# Designing a Minibinder for a GFA Family Protein

The target was a GFA family protein from Rhizobium rosettiformans.

Target sequence: MTKLSELQGVRRLRGGCMCGAVAYEITDRFLYAMNCHCSKCRRTTGSAFKPIAGVAVEDFAVTAGSEALFRHGDPEGIHDMHCRTCGSLIYSWIAENGSVKVHVPMGTLSDPPSMKPSMHIFVGSKASWYEILDDLPQFEEFPD

Starting binder: GEKPEEEELIDLLERMMLLLRHLATIEDIPAKDRKILFKIFEELFEEYKELYKEFEDVDDEEWEEIEKEIEERYKELKEREKEFEEREKKR

Folding the sequences together gives this model.
Amino acid sequence: MTKLSELQGVRRLRGGCMCGAVAYEITDRFLYAMNCHCSKCRRTTGSAFKPIAGVAVEDFAVTAGSEALFRHGDPEGIHDMHCRTCGSLIYSWIAENGSVKVHVPMGTLSDPPSMKPSMHIFVGSKASWYEILDDLPQFEEFPD
Amino acid sequence: GEKPEEEELIDLLERMMLLLRHLATIEDIPAKDRKILFKIFEELFEEYKELYKEFEDVDDEEWEEIEKEIEERYKELKEREKEFEEREKKR
């Protein structure tokens, strides 16, 4: 058997907040990546849409500055974690139906991911001042 | 690739270690979600043990040391969970 120290696992990506107080790592194995145009995503980012990387919870960890995190939302369900110093949205905790996933706003990644957003969701709530110019599939809410 | 079972073993170990790091680092995880995370760890560990049995090799000292470290960290976090439950009962 090859020694564990000689093997390489799946590539890991670094990310963090604007001020450097909070850092995380994720495995480069997203469950999905999509651009969400819903009003909540627009408001929490201040952007036309939120580019979401969805990862399994075992593929994500805060690696520094967890004491600087600030929670907004339902602690028992879906909530957003921001840096309390600079305000950056770091990740969202998606606890539903006995499972947990993590959504990371892709703009906080420092390393290029292998998966890019493949679709636009909730385009029925798209900002009126923004025009989608790519050819990706668009859904009023979710794909079937 | 070559030796896909070894890559699967390392992947399972890395996911278990990352999960334990998350539990150790983020103390404000709600109790119901901590239970989910412990359950995920236990499922990964069972998958790891089943895959490891399919190897014909005897135990490697490095693999044994890593496994021992992972089990030790898990045990420490489970003890912390018991203490956290005791504090919640006093509320």

All structures and effects described here were computed, and none was confirmed by experiment.

## Helices 1 and 3 and their target partners

L18N was predicted to be highly favorable for binding. The starting binder, with Leu18 in helix 1, had no reliable docking position. Asn18 hydrogen-bonded to the backbone of target Glu58 and packed against Glu58, Phe60 and Ala61. An amide can satisfy exposed backbone groups as leucine cannot, which probably helped anchor the helix. This mutant became the parent sequence.

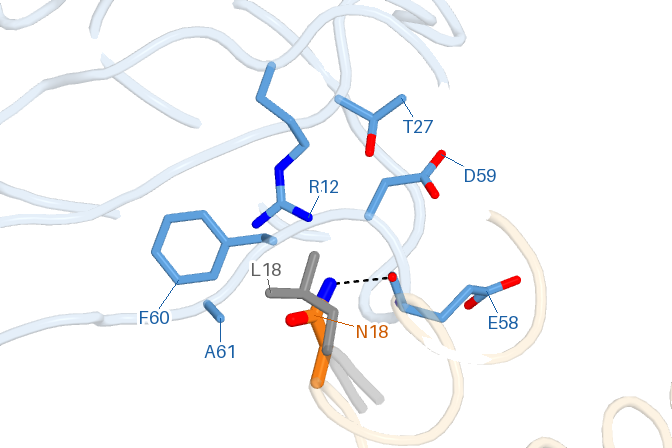
L18N near target Glu58, Phe60 and Ala61, with the old side chain gray, the new one orange and target residues blue. Here and below, any dashes link polar atoms that lie close in one sampled model; some don't hold up in repeat predictions, and the text doesn't count them.

The E6D+W63Y mutant bound better in the prediction and became the parent sequence. Shortening Glu6 in helix 1 removed its contact with target Leu7. In helix 3, Trp63 had rested on target Leu4, whereas Tyr63 grazed Leu7. Binder Glu7 and Glu14 gained packing on target Val10 and Arg12, respectively, so the benefit may have been indirect, and neither swap could be credited alone.

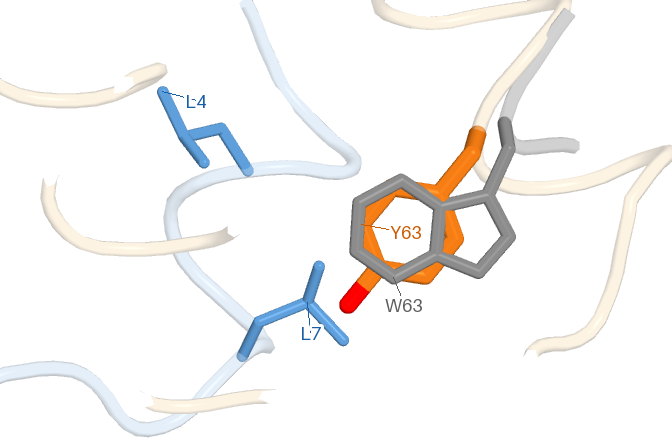
W63Y with target Leu4 and Leu7.

I70Q appeared severely detrimental to modelled binding, leaving no reliable pose. Ile70, in helix 3, had only brushed target Met1, too little to explain the loss. The polar glutamine may instead have disturbed the binder's own helix packing.

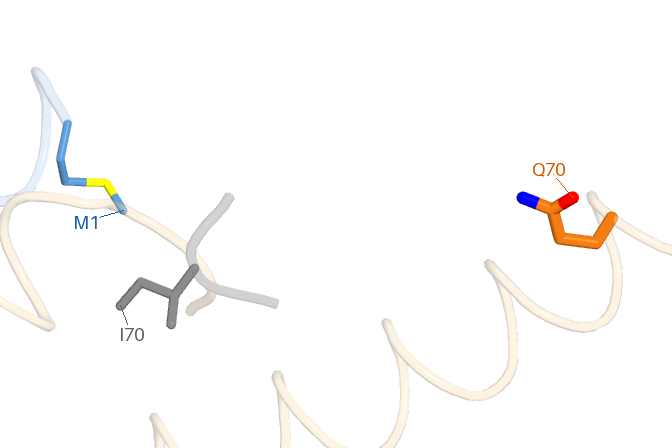
I70Q, overlaid on the parent's pose, with target Met1.

Introduced together, N18T+E65L gave a predicted affinity that was badly compromised. Thr18 hydrogen-bonded to target Arg12 in place of the Glu58 backbone, and Leu65 in helix 3 lost the contact Glu65 had made with target Lys3. The binder shifted, gaining a salt bridge from its Arg15 to target Asp59 but losing packing on target residues 8–10. New polar contacts evidently did not compensate.

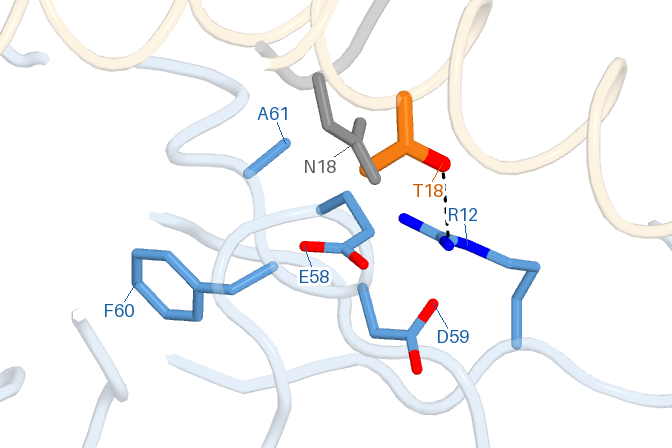
N18T with target Arg12, Glu58 and Phe60.

Engineered into the parent sequence, Y63R loosened predicted binding. Arg63 gave up the tyrosine's light touch on target Leu7, and binder Glu7 came away from target Gly9 and Val10. A flexible, charged side chain was probably a poor neighbor for the leucine.

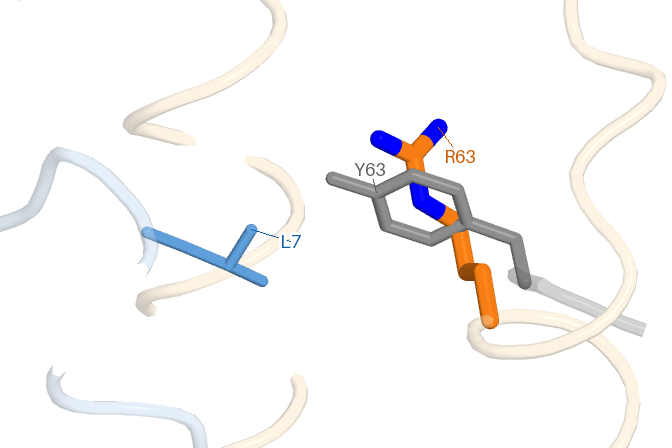
Y63R with target Leu7.

## Helix 2 and the target's Val100 patch

I36S was computed to be highly unfavorable for binding. Ile36, in helix 2, had covered target Gly98, Ser99 and Val100, and with serine no dependable complex formed. A small polar residue presumably could not bury this patch as the branched hydrocarbon had.

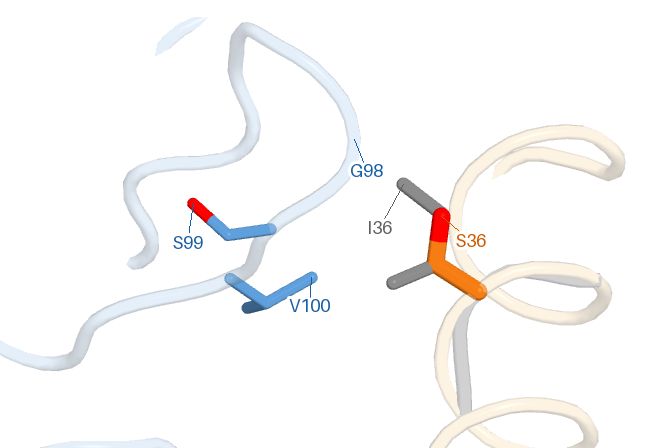
I36S, overlaid on the parent's pose, with target Gly98, Ser99 and Val100.

## The target's N-terminal segment and neighboring surfaces

The L13D+E65R mutant was dropped, as it was predicted to bind far worse. Asp13 in helix 1 lost the leucine's packing on target Leu4, Arg65 lost the glutamate's contact with target Lys3, and the pose shifted. Either change was a plausible cause: one put a charge by a hydrophobic partner, and the other replaced an opposite charge with a like one.

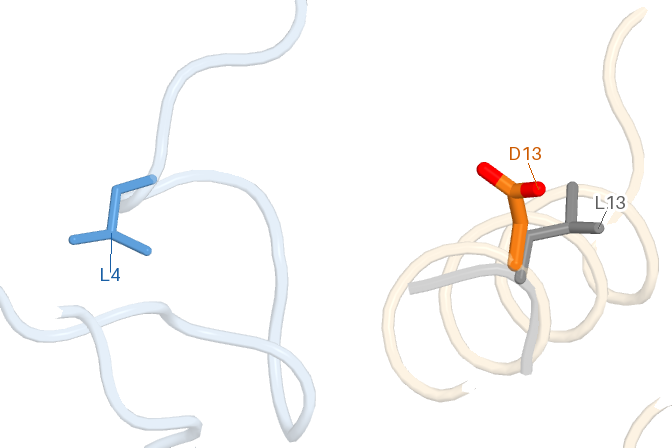
L13D with target Leu4.

E14D+R21H, both in helix 1, appeared detrimental to predicted binding. Asp14 kept the salt bridge to target Arg12 but lost the longer glutamate's packing on Leu4 and Arg12. His21 hydrogen-bonded to the backbone of target Val62, which Arg21 had only skimmed. Binder residues 7, 10 and 18 also lost packing, which may have outweighed the new bond.

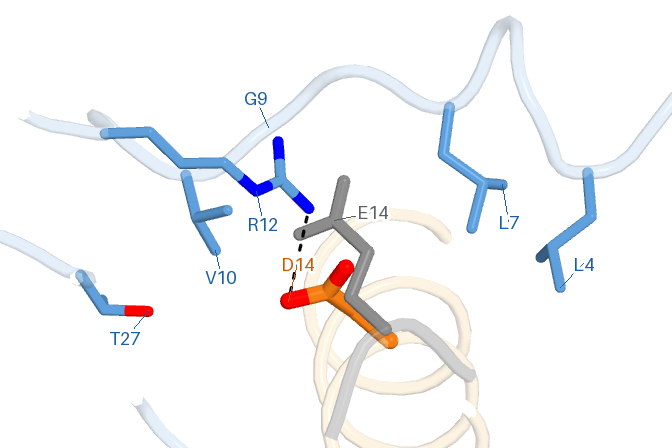
E14D with target Leu4 and Arg12.

With E69A, the modelled affinity was sharply reduced. Glu69, in helix 3, had lain against target Met1, and alanine made no lasting contact. Helix 1 also lost packing on target Gly9 and Phe60, while binder Glu14 neared the like-charged target Glu25. The long side chain seemed to help position more than its own helix.

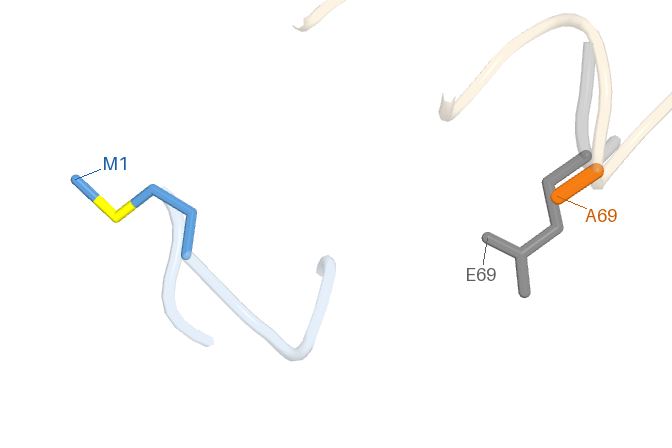
E69A with target Met1.

I36A+E62W greatly loosened predicted binding. Ala36 retained only a faint contact with target Val100. Trp62, in helix 3, packed on target Leu7, which Glu62 had hardly reached, but helix 1 lost contacts with target Gln8 and Gly9. Although the swaps were not separated, the result agreed with I36S in suggesting that position 36 needed nonpolar bulk.

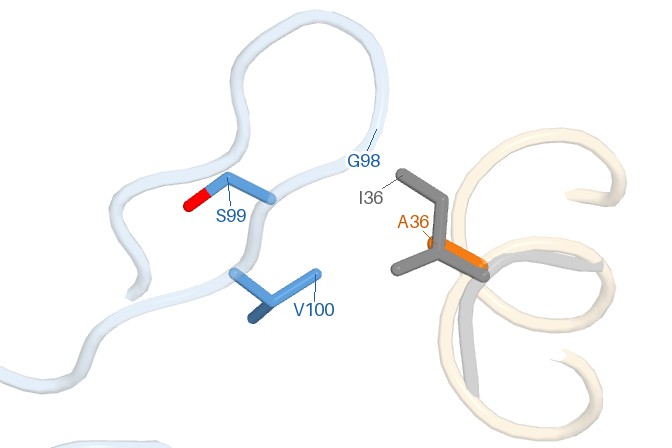
I36A with target Gly98, Ser99 and Val100.

I10Q was unfavorable for binding in the model. Ile10, in helix 1, had spanned target Leu7, Gln8 and Gly9, whereas glutamine met only Leu7. Binder Glu7 and Asp11 also left target Val10. A branched nonpolar group apparently fitted this loop better than a long polar one.

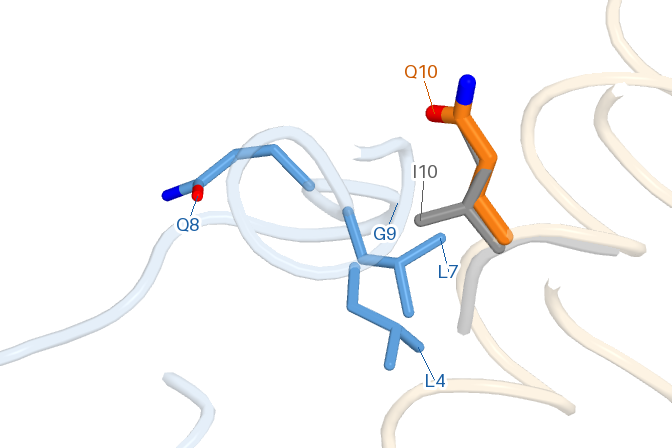
I10Q with target Leu7, Gln8 and Gly9.

The I10V+E81Y mutant was predicted to bind better and was kept as the parent sequence. Valine, also branched and nonpolar, preserved all three of the isoleucine's loop contacts. Position 81, in helix 3, had no persistent target contact before or after. Binder Arg21 settled on target Ala61, while binder Asp28 lost a backbone hydrogen bond to target Arg71. These changes did not reveal which swap was responsible.

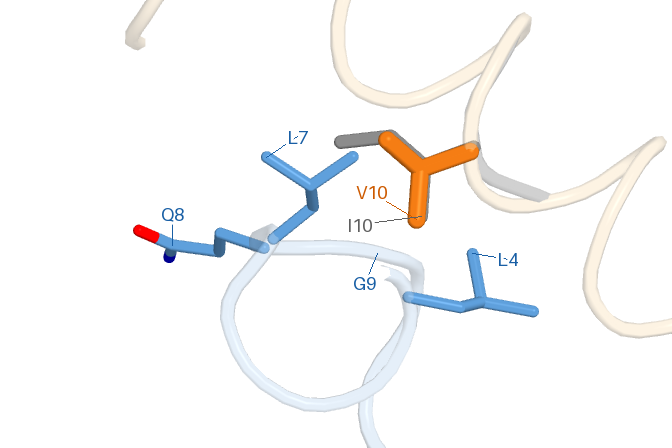
I10V with target Leu7, Gln8 and Gly9.

## Polar contacts across the interface

E14R+A31K appeared inconsequential for predicted binding, and the parent sequence was retained. Arg14 replaced the salt bridge to target Arg12 with a like-charge pairing, but it still packed there and hydrogen-bonded to the backbone of target Leu4, Leu7 and Gln8. Lys31, in helix 2, lost the alanine's backbone hydrogen bond to target Glu76. Gains and losses may have cancelled, suggesting that the salt bridge was replaceable.

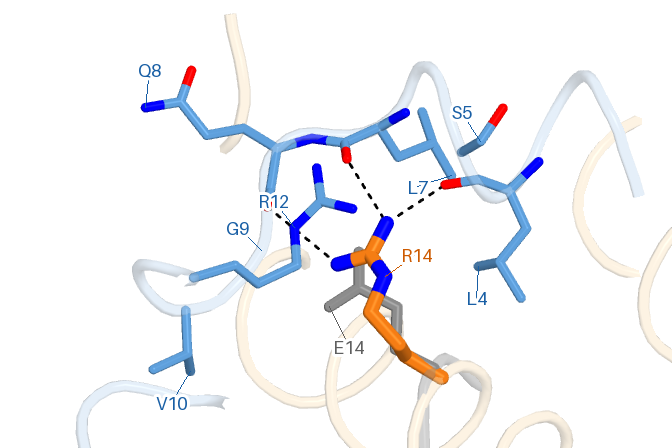
E14R with target Leu4, Leu7, Gln8 and Arg12.

K32E+Y63F gave a computed affinity that was severely compromised. Lys32, in helix 2, had lightly touched target Glu76 and Ala95, and glutamate placed a negative charge near Glu76. Phe63 lost the tyrosine's packing on target Leu7, and binder Ile29 left target Trp93. Repulsion, removal of the hydroxyl, or both could have been responsible.

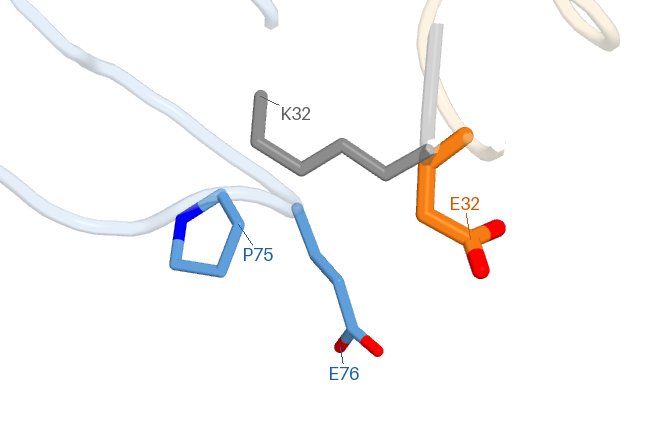
K32E with target Pro75 and Glu76, the parent binder overlaid on the mutant's pose.

K3R+I70Q drastically weakened modelled binding, and no reliable pose remained. Neither binder Lys3, in a loop, nor Ile70 had been in steady contact with the target. Since I70Q had already done the same alone, it was the likelier cause.

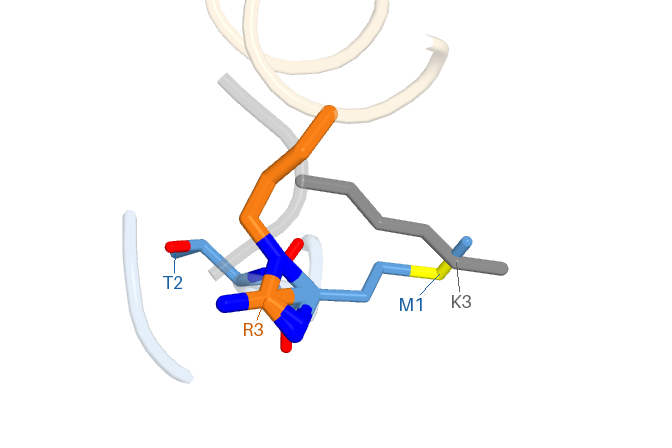
K3R with target Met1 and Thr2.

E7D+H22Y, both in helix 1, was predicted to be unfavorable for binding. Glu7 had packed on target Gly9 and Val10, whereas the shorter aspartate only grazed Gln8 and Gly9. His22 had hydrogen-bonded to the backbone of target Val57 and Phe60, but the larger tyrosine engaged Tyr91 and Trp93 instead. Binder Glu14 also lost target Arg12. The new aromatic contacts apparently did not make up for these losses.

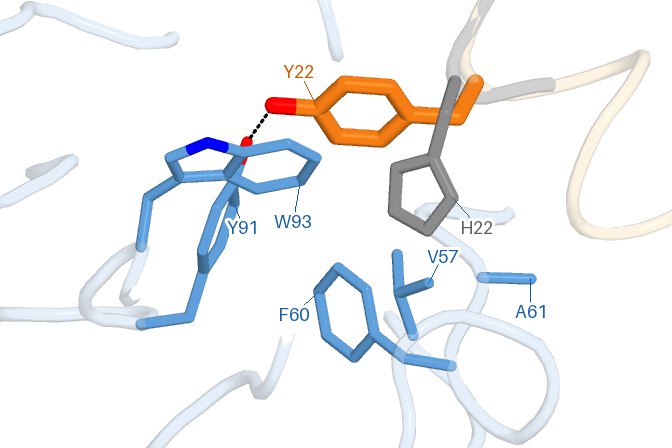
H22Y with target Val57, Phe60, Tyr91 and Trp93.

## Side chains in the loops and flanking helices

The I26L+I66V mutant bound worse in the prediction and was dropped. Loop position 26 stayed clear of the target with either residue. In helix 3, Ile66 had reached target Lys3 and Leu4, but valine reached only Leu4, and binder Glu14 again lost target Arg12. The missing carbon may have mattered, though an indirect effect of I26L remained possible.

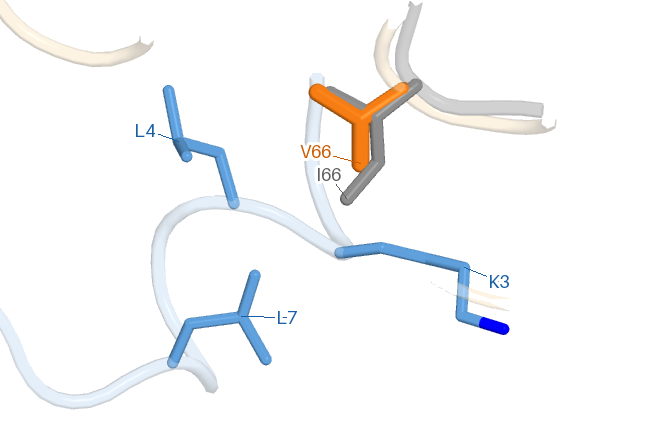
I66V with target Lys3, Leu4 and Leu7.

K3R alone appeared inconsequential for modelled binding and was not retained. The swap conserved the charge, and neither side chain held on to the target. This supported I70Q as the damaging half of the earlier pair.

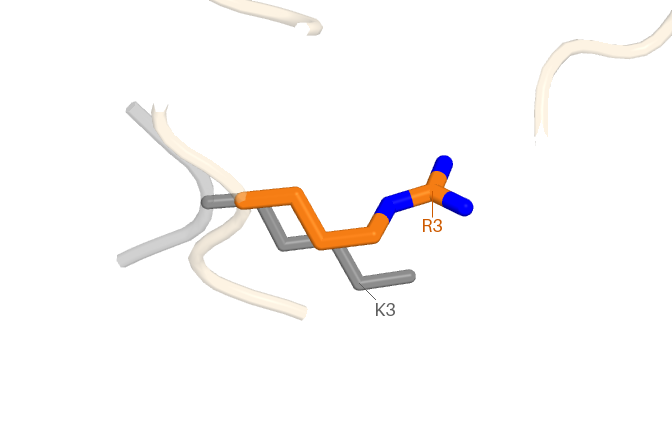
K3R in the binder, with no target residue close enough to be drawn.

Introduced into helix 2, L37V+L44Y gave a predicted affinity that was greatly reduced. Leu37 had bridged target Val57 and Trp93, whereas valine touched only Trp93. Tyr44 kept the leucine's packing on target Glu58 and added a hydrogen bond to it. Lost hydrophobic coverage or the bulkier ring could have caused the decline.

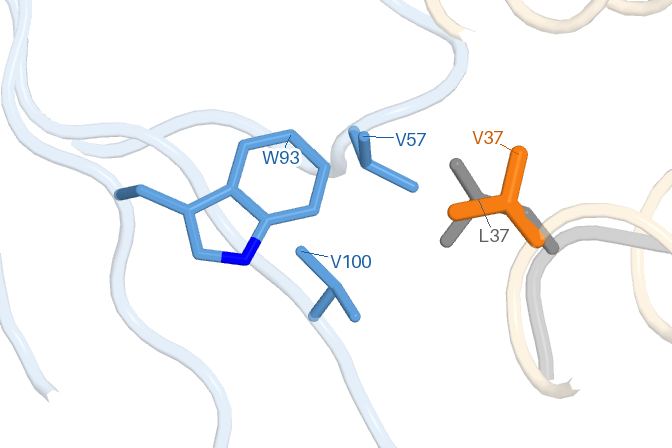
L37V with target Val57, Trp93 and Val100.

## What the target favors

The best design carried L18N, E6D+W63Y and I10V+E81Y. It formed a confidently modelled complex and was predicted to bind far better than the starting binder.

Final binder: GEKPEDEELVDLLERMMNLLRHLATIEDIPAKDRKILFKIFEELFEEYKELYKEFEDVDDEEYEEIEKEIEERYKELKERYKEFEEREKKR

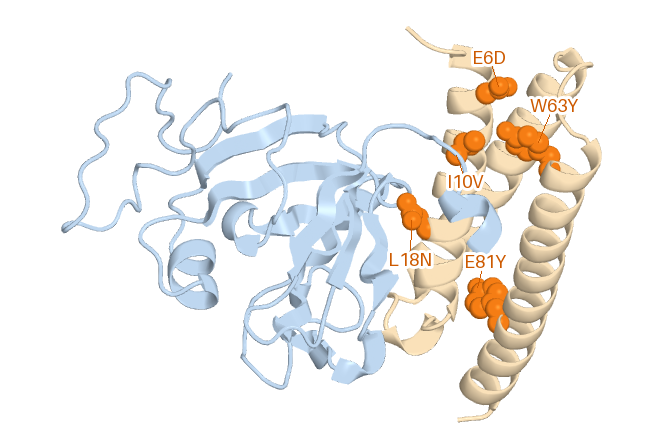
The final complex, with the target pale blue, the binder pale orange and side chains that differ from the start as orange spheres.

The predictions favored polar side chains able to bond to the target's backbone around residues 57–60. Binder Asn18 had the clearest support, and His22 made similar bonds nearby. On helix 2, they favored sizable aliphatic residues: Ile36 against target Gly98 and Val100 and, less certainly, Leu37 between target Val57 and Trp93.

Along the target's N-terminal segment, the preferred binder had a branched nonpolar residue at position 10, Tyr63 on target Leu7 and Glu69 reaching target Met1. Evidence from paired swaps also pointed to binder Leu13 and Ile66 on target Leu4, Glu65 opposite target Lys3, and a long side chain at position 14.

The models argued against shrinking these contacts, making binder positions 10, 36 or 70 polar and, more tentatively, placing an acid beside target Glu76. Added hydrogen bonds or salt bridges repeatedly failed to improve predicted binding when existing packing was lost.